Engineer: The target is a DUF296 domain-containing protein from Archaea: MMHKKEGNMVFAKFDKGEDLFESILKLLDIYGIRGGTVLSGIGMLRDFEIGYFNGKEYEKKFVERNHELVALHGSISEDEPRLHLHAGLAGPDHVIIGGHLFGGKVDPLLEITIVVSSFPMKRVYNDKTNLKELSF

The starting binder is a nanobody: QVQLQESGGGLVQAGGSLRLSCAASGRTFTGYAMAWFRQTPGKEREFVAAITYYRGKTLYADSVKGRLTISRGNAKNTVSLQMNVLKPDDTAVYYCAAQQPSGLLGYDYWGQGTQVTVSS

Predicted starting complex, target first:
Amino acid sequence: MMHKKEGNMVFAKFDKGEDLFESILKLLDIYGIRGGTVLSGIGMLRDFEIGYFNGKEYEKKFVERNHELVALHGSISEDEPRLHLHAGLAGPDHVIIGGHLFGGKVDPLLEITIVVSSFPMKRVYNDKTNLKELSF
Amino acid sequence: QVQLQESGGGLVQAGGSLRLSCAASGRTFTGYAMAWFRQTPGKEREFVAAITYYRGKTLYADSVKGRLTISRGNAKNTVSLQMNVLKPDDTAVYYCAAQQPSGLLGYDYWGQGTQVTVSS
């Protein structure tokens, strides 16, 4: 990968074969990121997993073929899970599928912008939703 | 997709030591947090220890601090629980658990469990 930080923004390009989540987590380590937003992501992903939360659990779908990443957004926390990402992905028929993103591999490239907060962000369990929710 | 298998349980006398292992298989484990829980009959599962993917940060229940040590293998697809100075109260089924890097529901995957029995 290549990366650079300017002000509170991190710009990166991930190369073919890199794991999306590992690559983002590496940037969090390099730049000491304790909170922020994945503002933008474009490129392509393969071997990706998307989910829909039905109120009780995630209904997951795994897709092997690389898709155009037309949207990637999310939040970054200091606590686990460090990343909460949603994606929109277009196949060769230009139909967009998407949802909660659980994983993916870069093929052939991915360009990402992260906005870094000056304060830590947390994930706090909420008994009512049964989810770990963003807190700051 | 992720399958977890615990090993290393058994019978041990009080004051003894035991090492539990958990092997994760399936797809990549990048970003997964790993943990150990335990359960005695008639009680809810109790948190024991966790280790993060990032920097290997550890967290322990108060009841096990200083006696149990969680560690993660070099390939990060294995986790171990070193158990020292075991007490009868440590008798339980021990479960390995894993949380996906974006999993908001807590731990997504659970092993079948391994029995630890500490005799007086």

Where does it sit?

Analyst: Numbering each chain sequentially, CDR3 lies against the target's F21, H100, F102 and L131. CDR1 meets target D19, E22 and F62, while CDR2 reaches target D29 and E80. All structures and outcomes here are computed, with no experiment behind them.

Engineer: Should I expect T30R in CDR1 to boost binding?

Analyst: No, expect no change. Threonine rests against target D19 and E22, and arginine touches only D19. Despite those acidic neighbours, it forms no salt bridge. The starting design remains the current lead.

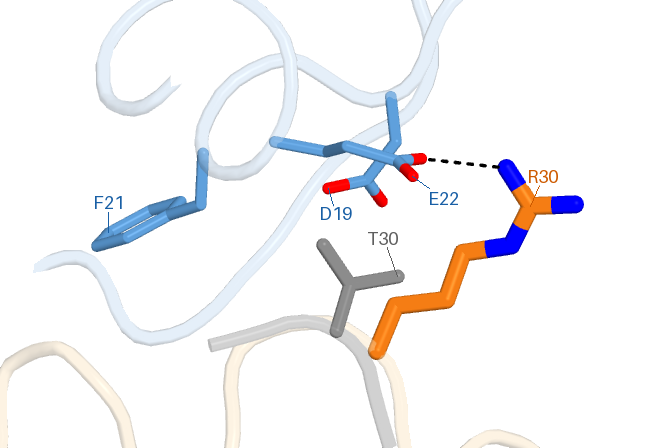
T30R near target D19, F21 and E22, with the old side chain gray, the new one orange and target residues blue. Only one of the repeated predictions is pictured each time, with dashes for its possible hydrogen bonds; the text follows the consensus of the predictions, so the two can differ.

Engineer: Would S102N in CDR3 make a stronger or weaker binder?

Analyst: Weaker, by prediction. Serine lies against target F21 and hydrogen-bonds to target H100 and the L101 backbone. With asparagine, no reliable binding position emerges, perhaps because the longer side chain cannot fit that arrangement.

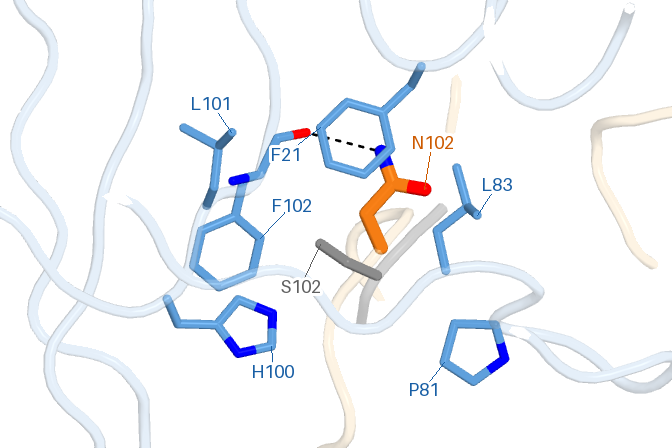
S102N with target F21, H100 and L101.

Engineer: Does L105G in CDR3 lose affinity?

Analyst: No, it is predicted to gain affinity. Leucine presses against target F53, E57, Y58 and L131, whereas glycine only grazes that area. Binder R55 loses its salt bridge to target D29, and binder S102 loses a hydrogen bond. However, binder T28 now hydrogen-bonds to target E22, and the backbones of binder Y53 and Y54 to target E80. Removing bulk may let the other loops settle. This becomes the current lead.

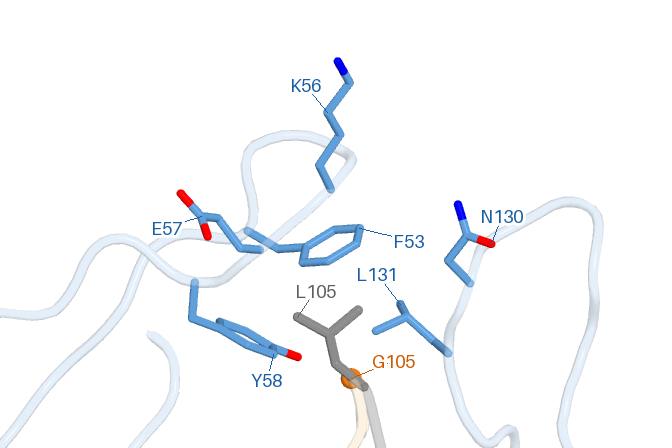
L105G with target F53, E57, Y58 and L131.

Engineer: Does G103L, in the same loop, reduce binding?

Analyst: No, modelled binding holds. Glycine skims target P81 and F102. Leucine, in a shifted pose, meets target H84 and L131 and makes a backbone hydrogen bond with target K132. Binder P101 loses its backbone bond with target R82, so gains and losses may cancel. The substitution is not kept.

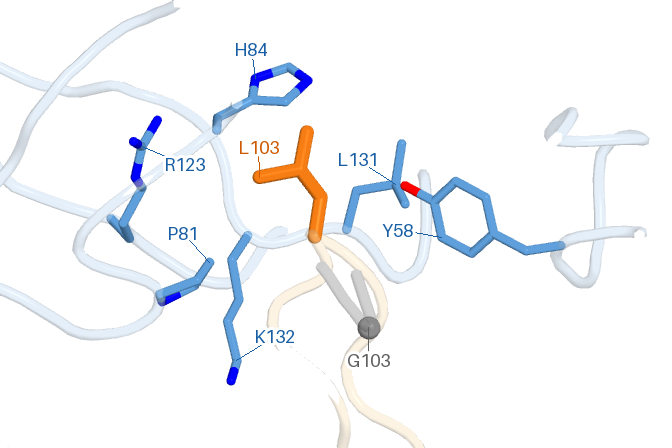
G103L with target H84, L131 and K132, the old binder overlaid on the new pose.

Engineer: Should I expect a boost from L104Y, next along CDR3?

Analyst: No, expect a steep decline. Leucine nestles against target P81, H84 and H100, its backbone bonded to that of target K132. The tyrosine variant has no dependable pose, suggesting too little room for an aromatic ring.

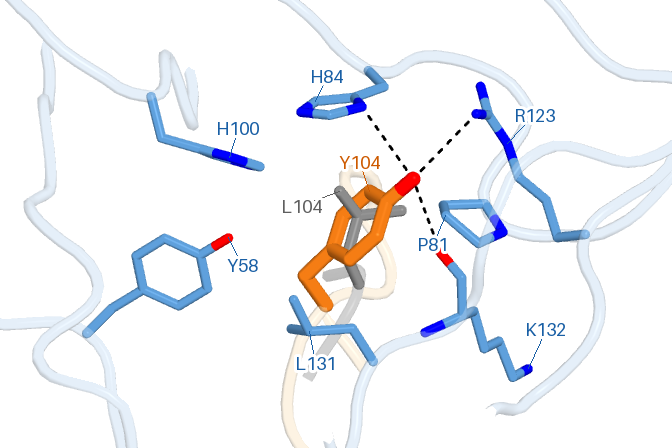
L104Y with target P81, H84, H100 and K132.

Engineer: With S102D, would you call the binder stronger or weaker?

Analyst: Much weaker in the prediction. Serine still bonds to target H100 and L101, but aspartate, like asparagine, leaves the binder's placement uncertain. Both are larger than serine, so size is a plausible shared problem, and burying a charge beside target F21 could add to it.

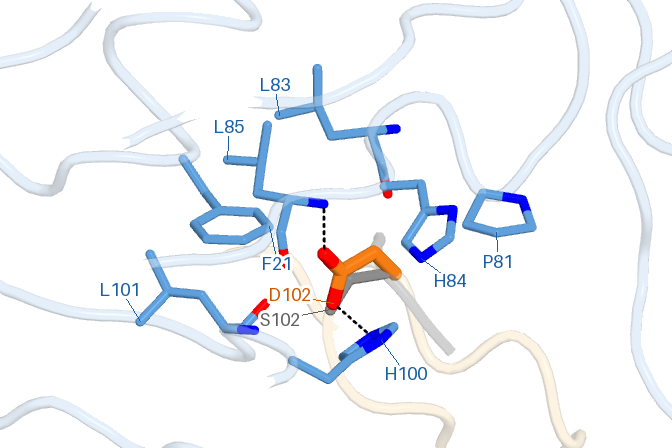
S102D with target F21, H100 and L101.

Engineer: Does the Y54D variant, in CDR2, lose affinity?

Analyst: Yes, predicted affinity falls sharply. Tyrosine lies against target L25 and R82. Aspartate keeps the backbone bond to target E80 and forms a salt bridge with R82, but gives up L25. Binder R55 also ends up near the like-charged R82. The ring's packing seems worth more than the new charge pair.

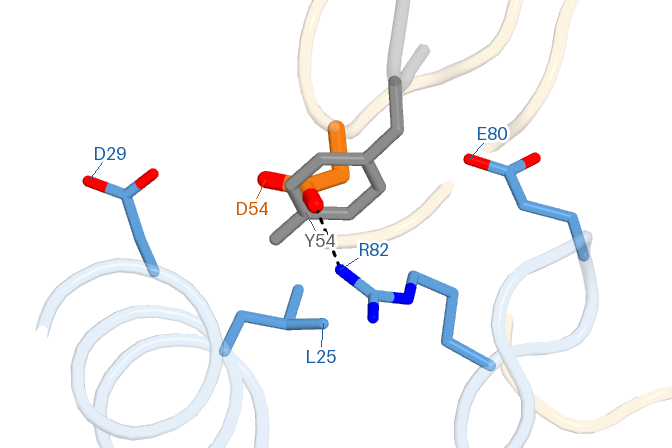
Y54D with target L25, E80 and R82.

Engineer: Does G31D in CDR1 reduce binding?

Analyst: Yes, computed binding drops heavily. Glycine just brushes target L25 and E80, and aspartate yields no trustworthy pose. It may crowd the interface or be repelled by the target's nearby acidic residues.

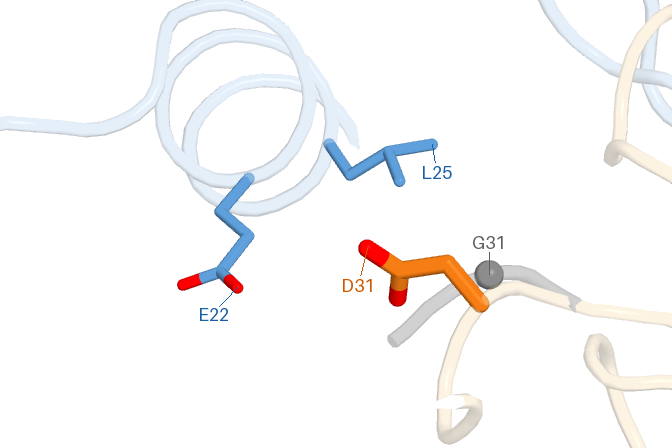
G31D with target E22 and L25, the variant overlaid on the earlier design's pose.

Engineer: Is R55Y in CDR2 likely to boost binding?

Analyst: No, expect a decline. In the current lead, this arginine forms a salt bridge with target E78. Tyrosine cannot replace the charge and finds no lasting contact, which probably explains the loss.

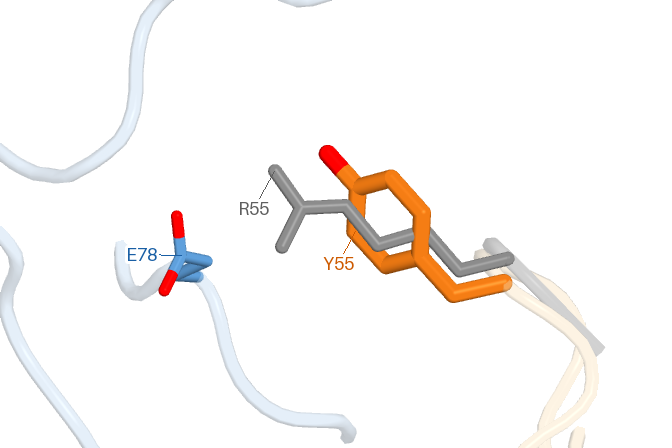
R55Y with target E78.

Engineer: Would P101L in CDR3 leave the binder stronger or weaker?

Analyst: Far weaker, as modelled. Proline sits against target F21 and L25, with backbone hydrogen bonds to target R82 and L83. Leucine keeps the hydrophobic contacts but loses those bonds. Proline's rigid ring may hold the loop in shape.

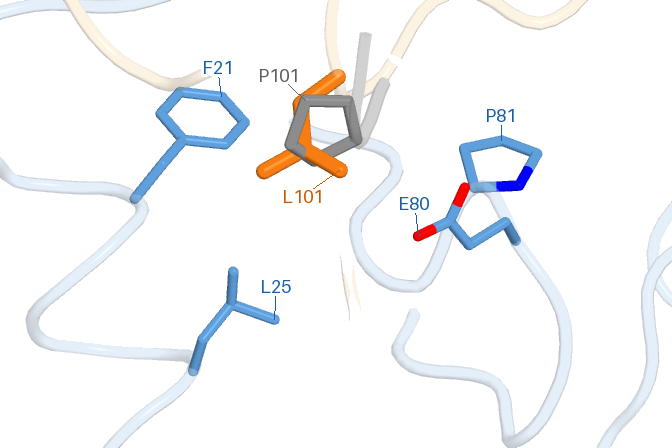
P101L with target F21, L25 and P81.

Engineer: Does T28R in CDR1 cost affinity?

Analyst: Yes, a loss is predicted. Threonine hydrogen-bonds to target E22, while arginine lands near the positive target K105. Binder Y53 and Y54 also lose their bonds to target E80. Repulsion may contribute, along with the loss of threonine's compact fit.

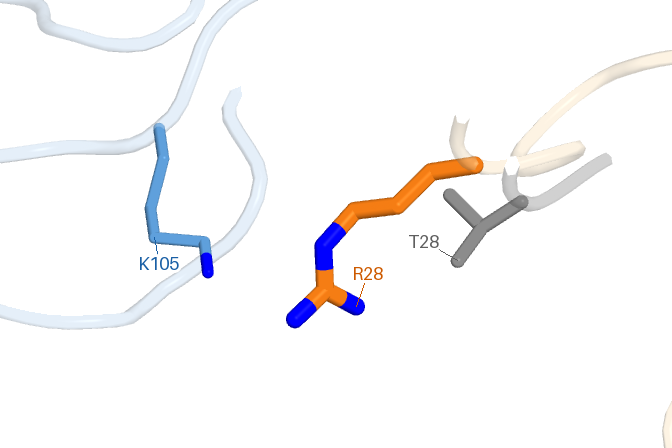
T28R with target K105, the old binder overlaid on the new pose.

Engineer: Does Q100T in CDR3 reduce binding?

Analyst: No, it increases predicted binding. Glutamine hydrogen-bonds to target K60 and leans on target F102, whereas threonine only lightly touches target F21, P81 and F102. Although binder T28 loses its bond to target E22, binder R27 gains one to the target's F102 backbone, and binder Q1 reaches target F62. The shorter side chain may allow a closer approach. The current lead now carries L105G+Q100T.

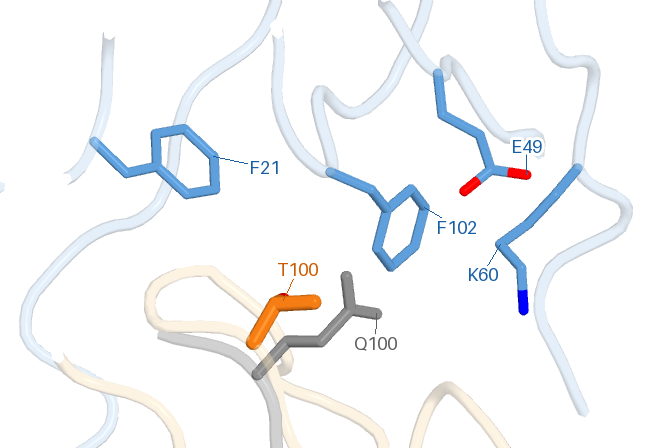
Q100T with target F21, K60 and F102.

Engineer: Should I expect Y53S in CDR2 to improve binding?

Analyst: No, a decline is likely. Serine keeps tyrosine's backbone bond to target E80 and adds a side-chain bond to it, while binder T30 loses packing against target E22. These contacts do not clearly explain the decline.

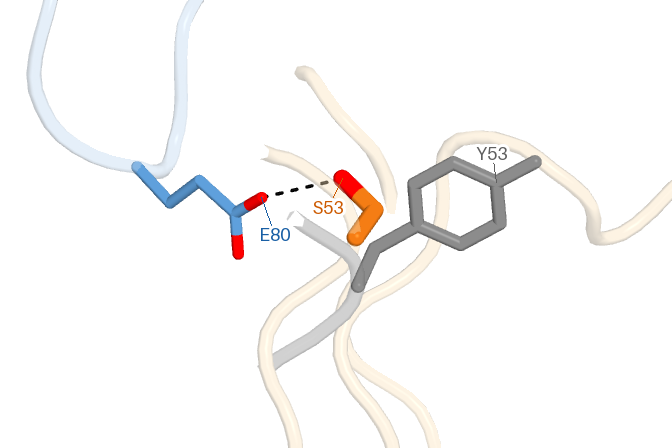
Y53S with target E80.

Engineer: If T28H were made, would the binder be stronger or weaker?

Analyst: Much weaker, the prediction says. Threonine now rests against target D19 and E22. Histidine hydrogen-bonds to target D19 and the D47 backbone, but binder R27 loses its own bond to D47, and binder T30 its bond to E22. As with arginine, a larger residue here seems to disturb other contacts.

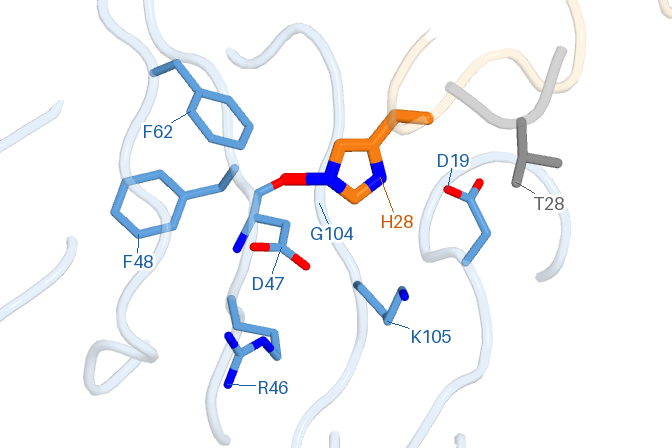
T28H with target D19, D47 and G104, the old binder overlaid on the new pose.

Engineer: Does the P101V variant lose affinity?

Analyst: Yes, a large loss is expected. Valine keeps proline's contacts with target F21 and L25 and even the backbone bonds, so losing those bonds cannot explain both replacements. It no longer packs against target L83, and binder R27 loses its bonds to target D47 and F102. Proline's shape and stiffness are the likelier common factor.

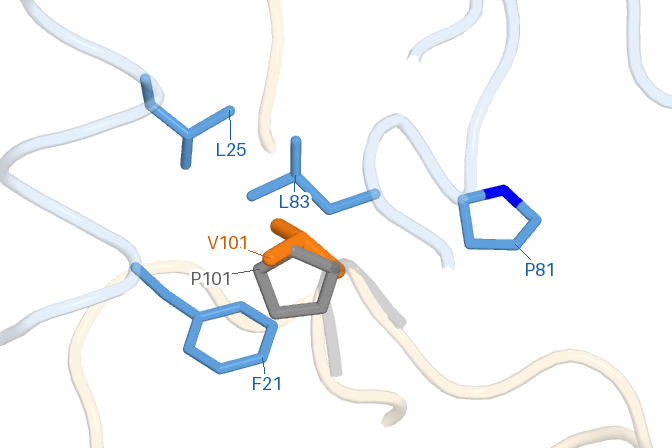
P101V with target F21, L25 and L83.

Engineer: Does T52A in CDR2 reduce binding?

Analyst: No, binding is predicted to hold. Both threonine and alanine make only glancing contact with target E80, so this side chain seems to contribute little. Binder R27 loses its bond to target F102 without evident cost. The current lead is unchanged.

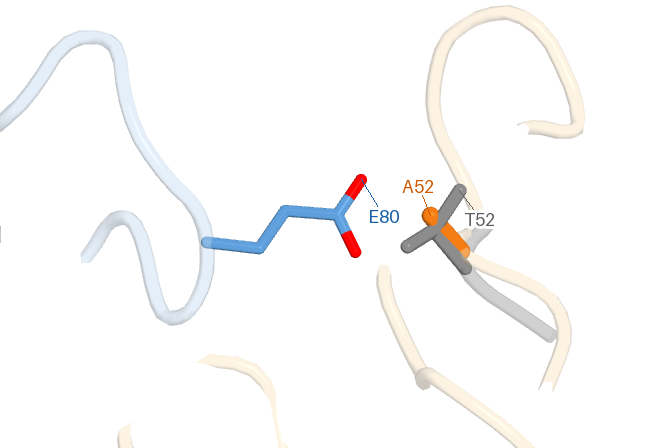
T52A with target E80.

Engineer: Should I expect T100I to boost binding?

Analyst: No, expect a decline. Isoleucine packs against target F102, which threonine only grazes. However, binder P101 loses packing against target L83, and binder S102 and L104 each lose a contact with target H100. As with glutamine, the extra bulk may get in the way of a better fit.

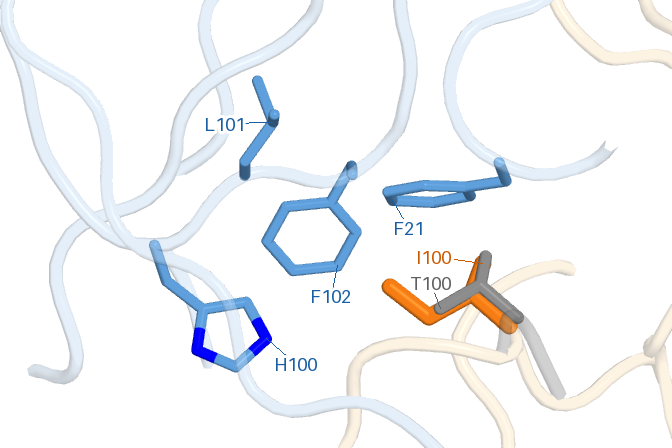
T100I with target F21, H100 and F102.

Engineer: Which design comes out best overall?

Analyst: The one with L105G+Q100T. It is predicted to bind far better than the start, although confidence in its interface is only moderate: QVQLQESGGGLVQAGGSLRLSCAASGRTFTGYAMAWFRQTPGKEREFVAAITYYRGKTLYADSVKGRLTISRGNAKNTVSLQMNVLKPDDTAVYYCAAQTPSGLGGYDYWGQGTQVTVSS

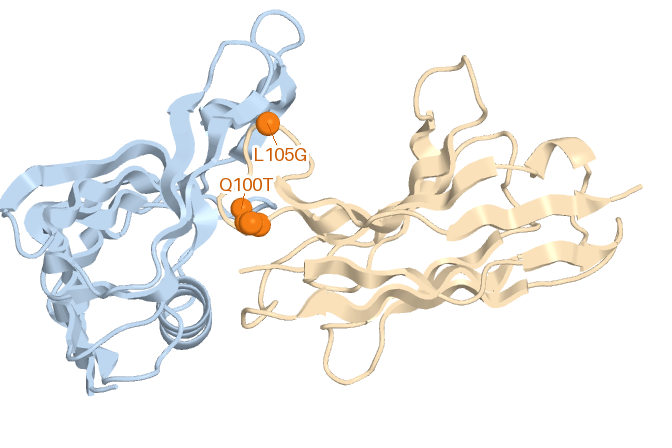
The final complex, with the target pale blue, the binder pale orange and side chains that differ from the start as orange spheres.

Engineer: What does this target want from a binder?

Analyst: The predictions favor a closely fitted CDR3. Binder P101 supplies a rigid ring against target F21, L25 and L83. Binder S102 offers a small hydroxyl side chain among target L85, H100 and L101, and binder L104 an aliphatic one against target H84 and H100. Around these, smaller residues fare better, with threonine at binder position 100 and glycine at 105.

In the binder's CDR1, they favor compact T28 and G31 near the target's acidic helix, while R27 bonds to the target backbone. In its CDR2, they favor aromatic Y53 and Y54 beside target E80, and a positive charge at 55. Binder positions 30, 52 and 103 tolerate the substitutions tried.

They argue against replacing the proline, enlarging binder residues 28, 100, 102 or 104, and placing aspartate at 31, 54 or 102. A new hydrogen bond or salt bridge is no guarantee of better predicted binding, especially when neighbouring contacts are lost.